The binding site on Invasion associated locus B posed a problem of mixed charge. A binder had to suit both acidic loops and a basic patch, while covering the tyrosines and small hydrophobic side chains that shared the surface. All structures and binding effects described here were computed, and none of the binders was made or measured.

Target sequence: MTLIASALMALALQAAPASGWTWSLYEGEGPLVLANDIPDTAALRSTLQCQAGSGAVTISIYGEPATAGFARITAGGNTAASEARVGRGGKLETGIPVEHPAFTAFVADGRMTIAVGPDVRTLSVERPHLAKLRRFADRCAG

Starting minibinder, 87 residues: NNLDQSVAVREKLAQQFLITVDTIIDKVEIAERAAKGKGGKKRKKAMKKVEAIKLLIAREILEKMPKEPLGGEQRQGVLQSVKNLLQ

The predicted pose of the binder on its target:
């Protein structure tokens, strides 16, 4: 009984040896989604989501249960104030305009932190995937 | 004392199971929307893959669902999520 979540986590975290974790840009019906995931599996760590042309990015971070409250989103010395909500499954959800200087710095460097009180989480988009992040941002802006 | 620790471990694993189920559901929804945006033959192929994954995941969730630490409402929520996944 006690290992059922571990078996599902193993499925969700199915590791390829070079990690298998990547950033995937999903374009189709509905919003754009840039996901930190393992394609063709259930593994998912985080998403950036935007209805194309809306300029509003929703960030979701999975895994550890979140706390709602005031969020500080920081990248490249720029800080955005936002609101964090708790989504389905306890995920952290927060938002930022795509043209905010912090998000622009994130697109340039691939690094962003989200702080809700003592809870600090980091998104890192490695260099090979920055072009996907730029495409996401361009399409989000319209 | 050892019994208390065993109960706490089972409760934590049950909570992690619920989080994992919801994460998986979100991932499948993302993949499904992407597949539906493809055209023609590519759409059919991608949708077939998504449906196969849904069935595999639904089976794993139902087989692996903790029986004792989940409350009745939590169990029904998971079952409803599986039903919605398979629509």
């Amino acid at each position: 009984m006690t290992l059922i979540a571990s078996a599902l986590m193993a499925l969700a975290l199915q590791a390829a040896p070079a990690s298998g974790w990547t950033w995937s840009l999903y374009e189709g019906e509905g919003p754009l989604v840039l996901a930190n995931d393992i394609p063709d599996t259930a593994a998912l760590r985080s998403t950036l989501q935007c209805q194309a042309g809306s300029g509003a990015v929703t960030i979701s971070i999975y895994g550890e249960p979140a706390t709602a409250g005031f969020a500080r989103i920081t990248a490249g010395g720029n800080t955005a104030a936002s609101e964090a909500r708790v989504g389905r499954g306890g995920k952290l959800e927060t938002g930022i305009p795509v043209e905010h200087p912090a998000f622009t710095a994130f697109v340039a460097d691939g690094r962003m932190t989200i702080a809700v009180g003592p809870d600090v989480r980091t998104l890192s988009v490695e260099r090979p995937h920055l072009a996907k992040l730029r495409r996401f941002a361009d399409r989000c802006a319209g | 004392n050892n019994l208390d620790q065993s109960v706490a471990v089972r409760e934590k694993l049950a909570q992690q199971f619920l989080i994992t189920v919801d994460t998986i559901i979100d991932k499948v929804e993302i993949a499904e929307r992407a597949a539906k945006g493809k055209g023609g033959k590519k759409r059919k192929k991608a949708m077939k893959k998504v449906e196969a994954i849904k069935l595999l995941i639904a089976r794993e969730i139902l087989e692996k669902m903790p029986k004792e630490p989940l409350g009745g409402e939590q169990r029904q929520g998971v079952l409803q999520s599986v039903k919605n996944l398979l629509q």

The binder's first helix supplied most of the interface, with D26 and E29 meeting the target's basic patch, K27 reaching an acidic loop, and T23, I30 and A34 resting on tyrosines. Each variant was built on the best design so far, called the working design, and compared with it.

## E60K

Binder E60, in the second helix, only grazed target L8. Reversing its charge with E60K left predicted affinity about the same. The lysine lay against target L11, a contact of no apparent value, and the edit was not kept.

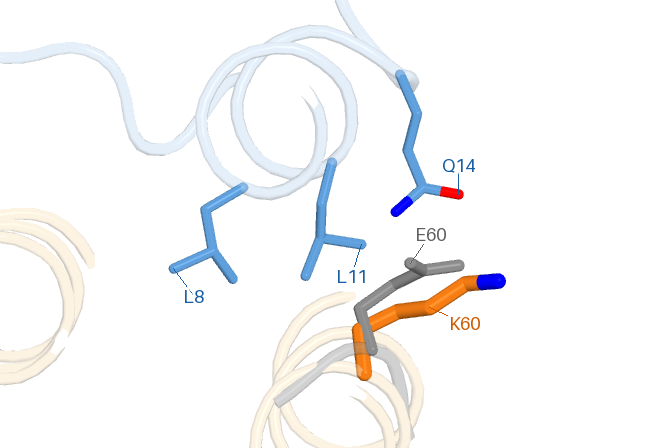
E60K near target L8, L11 and Q14, with the old side chain gray, the new one orange and target residues blue. Dashes in these pictures mark polar contacts in a single prediction; the text goes by what most predictions agree on, which may be fewer bonds.

## R33E

R33E reversed a charge in the first helix, where the arginine rested on target E29 and shared a backbone hydrogen bond with it. The predicted effect was negative. The glutamate hydrogen-bonded to the backbone of target G30 but sat close to target E29, so repulsion between the two acids was a likely cause.

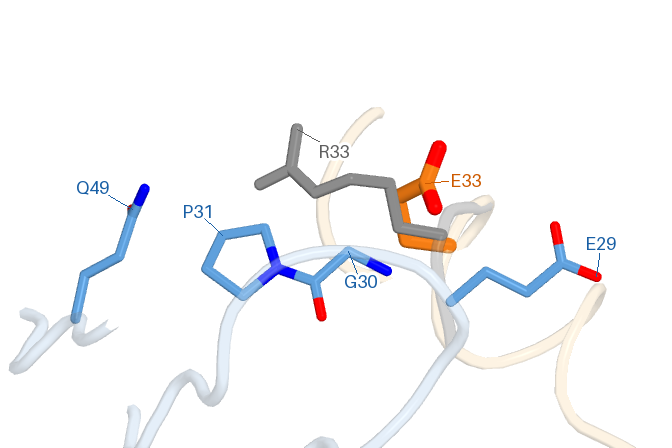
R33E with target E29, G30, P31 and Q49.

## K36R

One turn along, binder K36 also leaned on target E29. The conservative edit K36R had a neutral predicted effect and was set aside. Arginine kept both the charge and the contact, suggesting that either base could serve.

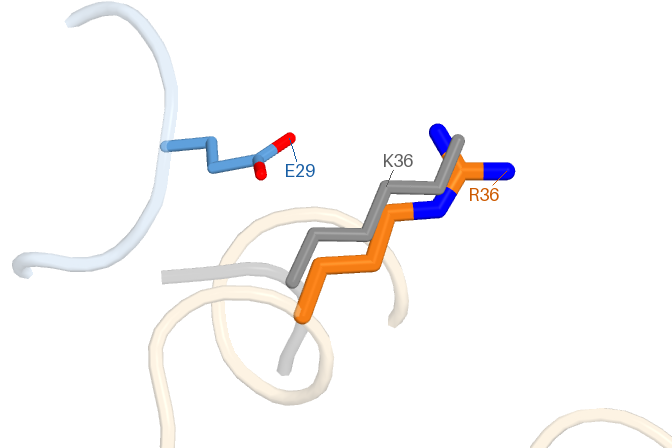
K36R beside target E29.

## L13I

L13I reshaped a first-helix side chain that brushed target T2. No real change in affinity was expected. Isoleucine made no lasting target contact, but there had been little to lose, and the starting sequence remained the working design.

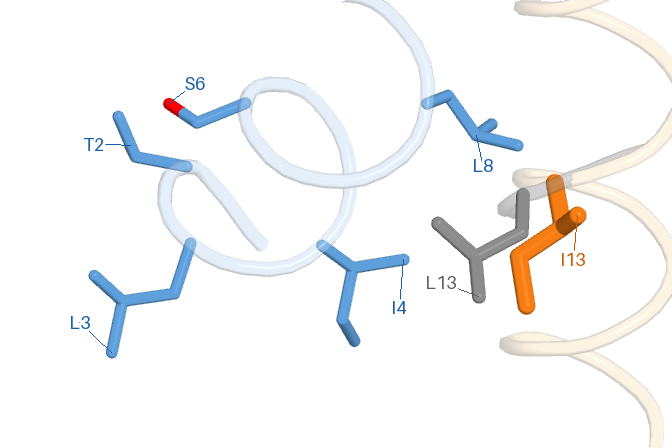
L13I with target T2, L3, I4, S6 and L8.

## D22Q

Binder D22, in the first helix, lay against target R88 and G89 and hydrogen-bonded to the G89 backbone. D22Q was expected to enhance affinity, and this variant became the working design.

Glutamine touched the same two residues without that hydrogen bond. Nearby, binder Q15 reached target P65, while binder I19 left P65 for target Y62 and gained a backbone hydrogen bond with G89. The longer, neutral side chain may have let this stretch of helix settle more favorably.

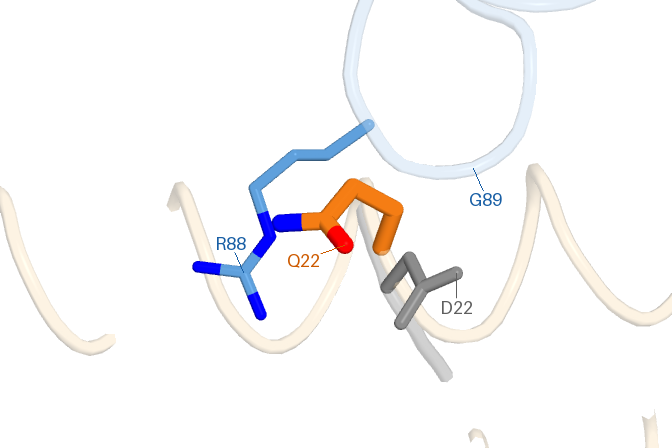
D22Q beside target R88 and G89.

## Q15I

Q15I replaced the first-helix glutamine that now rested on target P65. This edit was expected to reduce affinity. Isoleucine scarcely reached the proline, and binder I19 returned to P65, losing its contacts with target Y62, G89 and K91. A new hydrogen bond from binder Q16 to the backbone of target G63 apparently did not compensate.

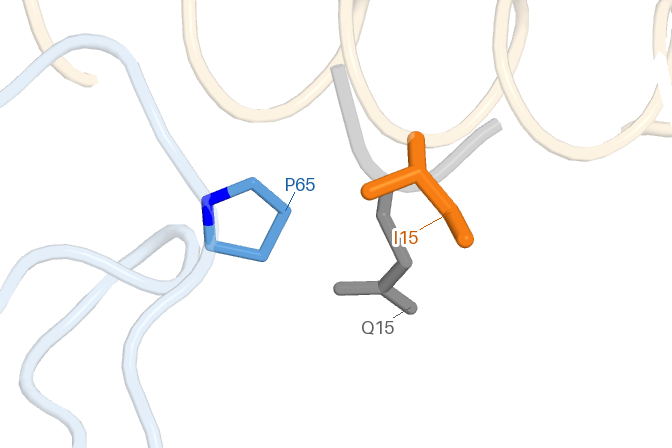
Q15I beside target P65.

## K64F

In the working design, K64 of the second helix had no persistent target contact. The aromatic replacement K64F made little difference to predicted affinity and was dropped. The ring only skimmed target A7, probably burying too little surface to matter.

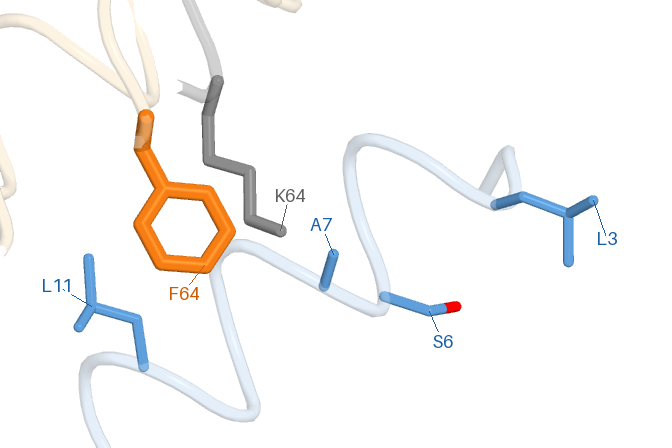
K64F with target L3, S6, A7 and L11.

## E68F

E68F put a ring on a binder loop, where the glutamate had no stable partner on the target. The predicted effect was neutral. Phenylalanine met target I4, binder L18 met target G89, and binder Q16 hydrogen-bonded to the backbone of target G63. These added contacts brought no computed advantage, so E68 stayed.

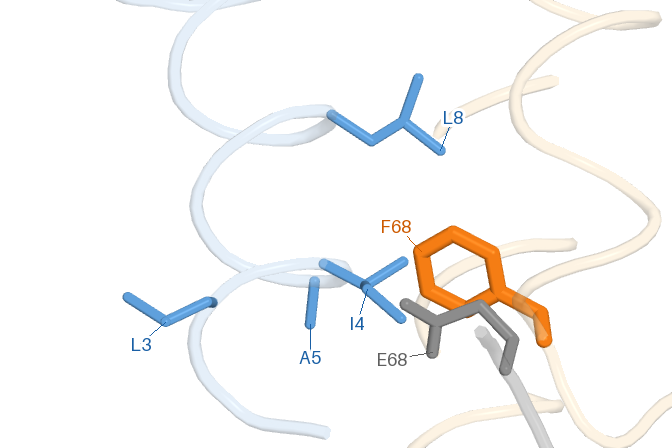
E68F with target L3, I4, A5 and L8.

## R33Y

Binder R33 now touched target P31 as well as target E29. With R33Y, the predicted effect was negative. Tyrosine preserved the backbone hydrogen bond to E29 but lay on target G30, the binder shifted, and its I19 traded target Y62 and K91 for P65. Since both an acid and an aromatic fell short here, arginine's positive charge probably suited this acidic loop.

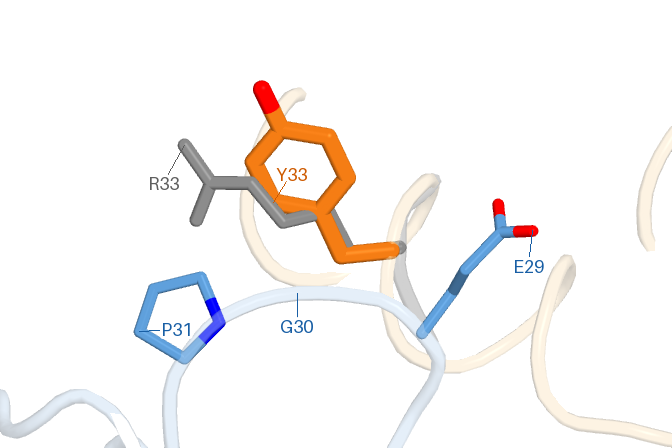
R33Y with target E29, G30 and P31.

## Q22I

Q22I placed a branched hydrophobe where the binder's glutamine lay against target R88 and G89. Affinity was expected to fall. Isoleucine touched the same residues, so the contacts did not explain the loss. Glutamine's advantage over both aspartate and isoleucine might have reflected its length and flexibility.

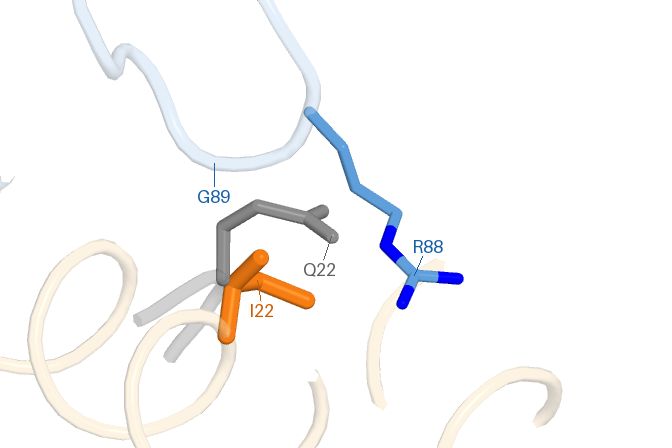
Q22I beside target R88 and G89.

## I19K

Binder I19, in the first helix, sat among target Y62, G63, G90 and K91, with a backbone hydrogen bond to G89. The edit I19K was expected to reduce affinity. Lysine touched only G89, the binder moved, and its Q15 lost target P65. A positive charge was plausibly unwelcome so near target K91.

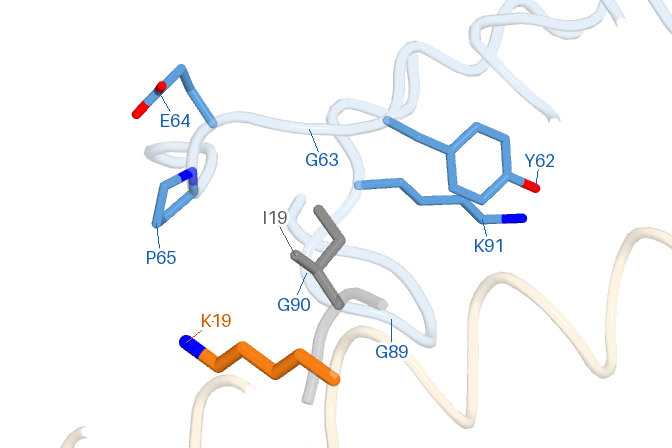
I19K with target Y62 through P65 and G89 through K91.

## K27R

K27R altered a heavily engaged first-helix residue. The lysine formed a salt bridge with target D37, lay against A42 and L44, and hydrogen-bonded to the target backbone at I38, T41 and A43. Predicted affinity was essentially unchanged, and lysine was retained.

In a shifted pose, arginine kept the salt bridge, the packing and the T41 bond. A new hydrogen bond to target Y26 perhaps offset the lost backbone bonds.

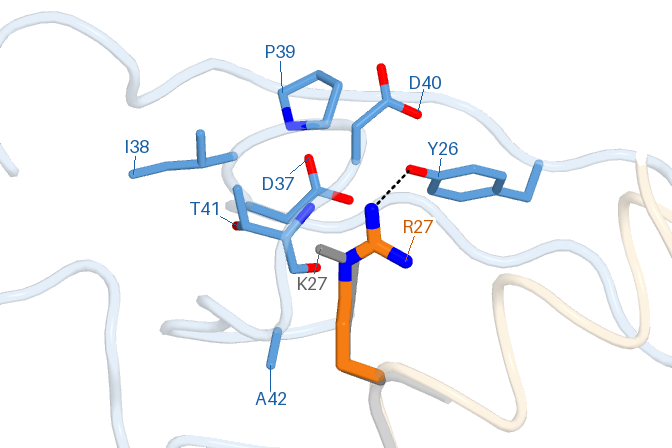
K27R with target Y26 and D37 through A42.

## Q5A

Q5A shortened a residue early in the first helix that made no sustained target contact. Its predicted effect was neutral, and it was not carried forward. Alanine likewise found no partner, as suited a position outside the interface.

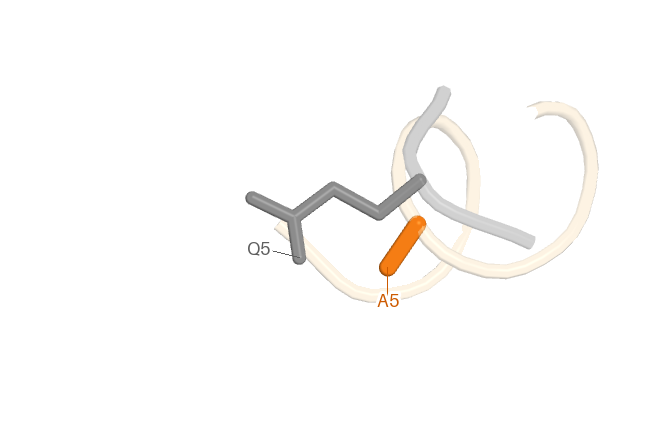
Q5A, with the old binder laid onto the new pose and no target residue close enough to draw.

## K27A

K27A cut back the binder lysine that paired with target D37 and bonded to the adjoining loop backbone. A reduction in affinity was predicted. Alanine still touched target A42 and L44, but the salt bridge and hydrogen bonds vanished, the pose changed, and binder K36 lost target E29. Together with the tolerance for arginine, this pointed to a need for a long, positive hydrogen-bond donor.

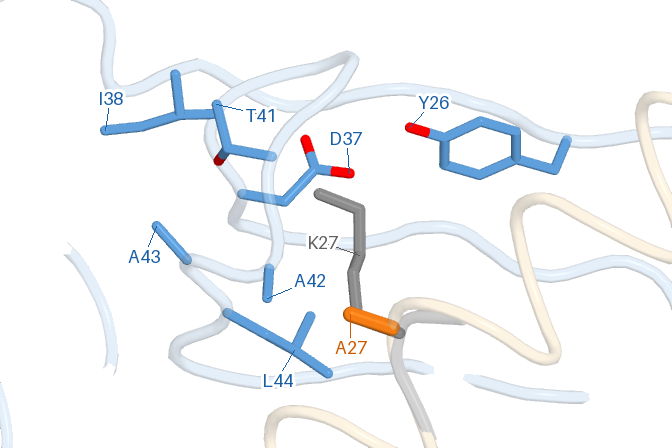
K27A with target Y26, D37, I38 and T41 through L44.

## I19N

I19N put a small amide in place of the binder isoleucine that contacted target Y62, G63 and G89 through K91. The predicted effect was positive, and the edit joined D22Q in the working design.

Asparagine touched only G89, and binder Q15 lost target P65, while I53 in the second helix reached target D40. Lysine had made the same local contact with the opposite outcome, so contacts alone were no explanation. The site may have preferred a polar group without positive charge.

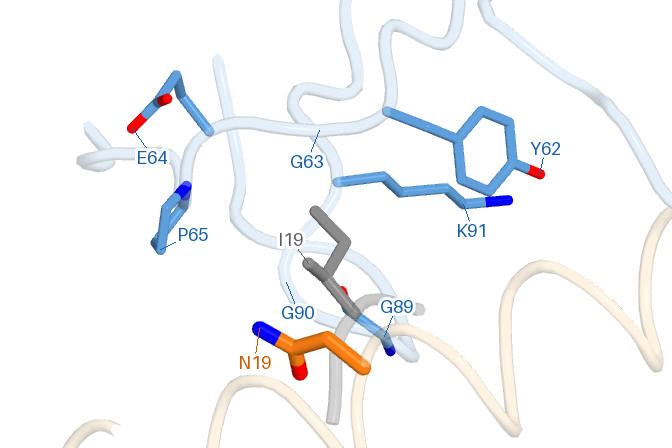
I19N with target Y62 through P65 and G89 through K91.

## I24K

Binder I24, in the first helix, rested on target A42. Introducing a charge through I24K was expected to enhance affinity, and the working design took up the edit.

Lysine still touched A42, binder I53 gained target T41, and binder K27 lost its hydrogen bond to target A43. No new salt bridge appeared, but the charge may have complemented target D37 and D40 at a distance.

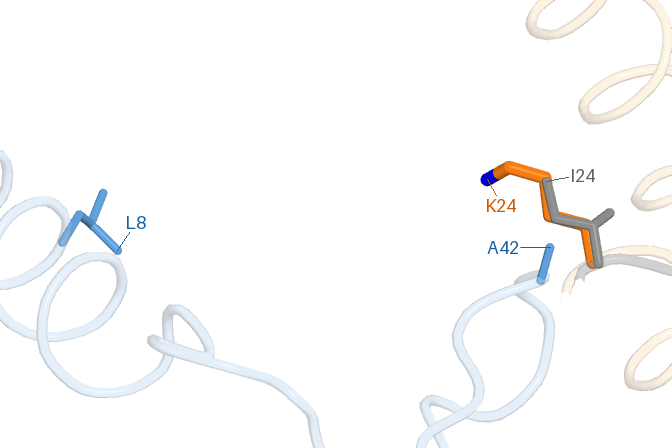
I24K with target L8 and A42.

## N19H

N19H enlarged the binder asparagine that touched only target G89. The predicted effect was neutral, so asparagine stayed. Histidine lay against target Y62, G63, G89 and K91 and hydrogen-bonded to the backbones of both glycines. The cost of stripping water from these polar groups may have cancelled the gain.

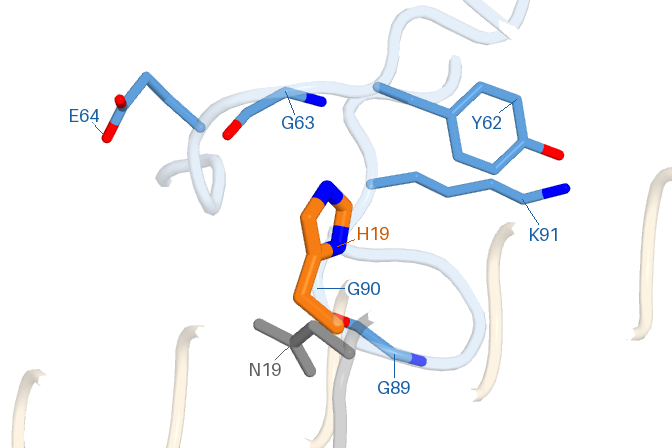
N19H with target Y62 through E64 and G89 through K91.

## N19D

N19D turned the same binder amide, beside target G89, into an acid. Affinity was expected to hold about level, and the edit was not adopted. Aspartate kept the G89 contact and formed no salt bridge, consistent with a position that accepted negative charge without rewarding it.

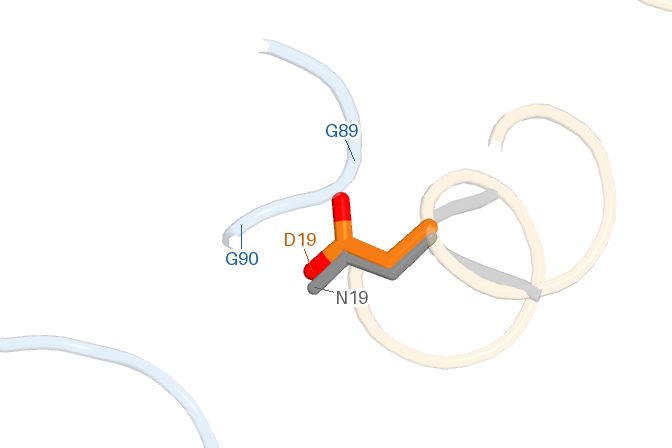
N19D beside target G89 and G90.

## I57V

I57V trimmed a second-helix side chain that rested on target A42. No appreciable effect was predicted, and isoleucine remained. Valine hardly reached A42, but binder I53 now touched it, possibly making up the difference.

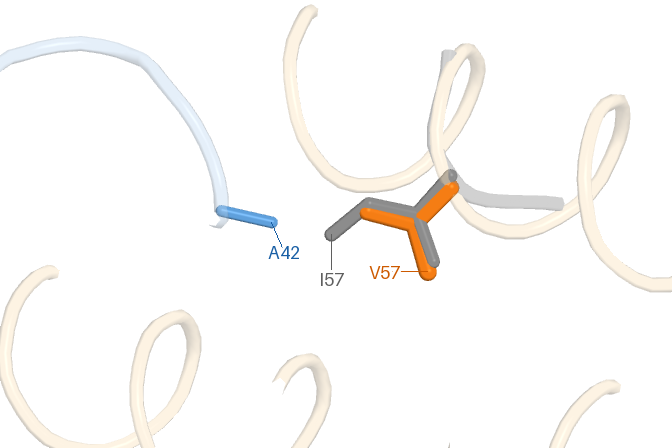
I57V beside target A42.

## The resulting design

The best design overall carried D22Q, I19N and I24K. Its predicted affinity was far better than that of the start, and its interface was modelled with confidence.

Final sequence: NNLDQSVAVREKLAQQFLNTVQTKIDKVEIAERAAKGKGGKKRKKAMKKVEAIKLLIAREILEKMPKEPLGGEQRQGVLQSVKNLLQ

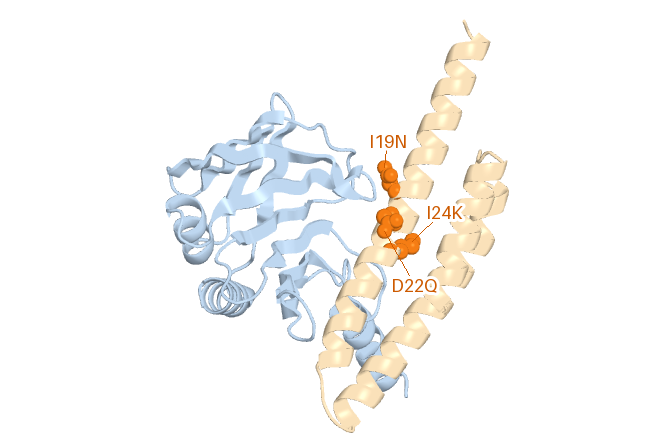
The final complex, with the target pale blue, the binder pale orange and the side chains changed by I19N, D22Q and I24K as orange spheres.

## What the predictions favored

The predictions favored a helix whose charges matched the target region by region. On the acidic side, they called for lysine or arginine at binder position 27, arginine at 33, and lysine over isoleucine at 24, with either base serving at 36. Beside the basic patch, they preferred glutamine at binder position 22 and asparagine at 19, where histidine and aspartate did about as well.

Other contacts persisted but were never edited, so their individual worth was unknown. Binder D26 bonded to target Y62, R88 and K91, binder E29 paired with target R88, and binder K49 with target D40. Binder T23 covered target L44 and Y62, while binder I30 and A34 covered target Y26.

The choices to avoid in the binder were lysine at 19, isoleucine at 15 or 22, alanine at 27, and glutamate or tyrosine at 33. Peripheral edits, including added aromatic rings, offered no predicted gain in affinity.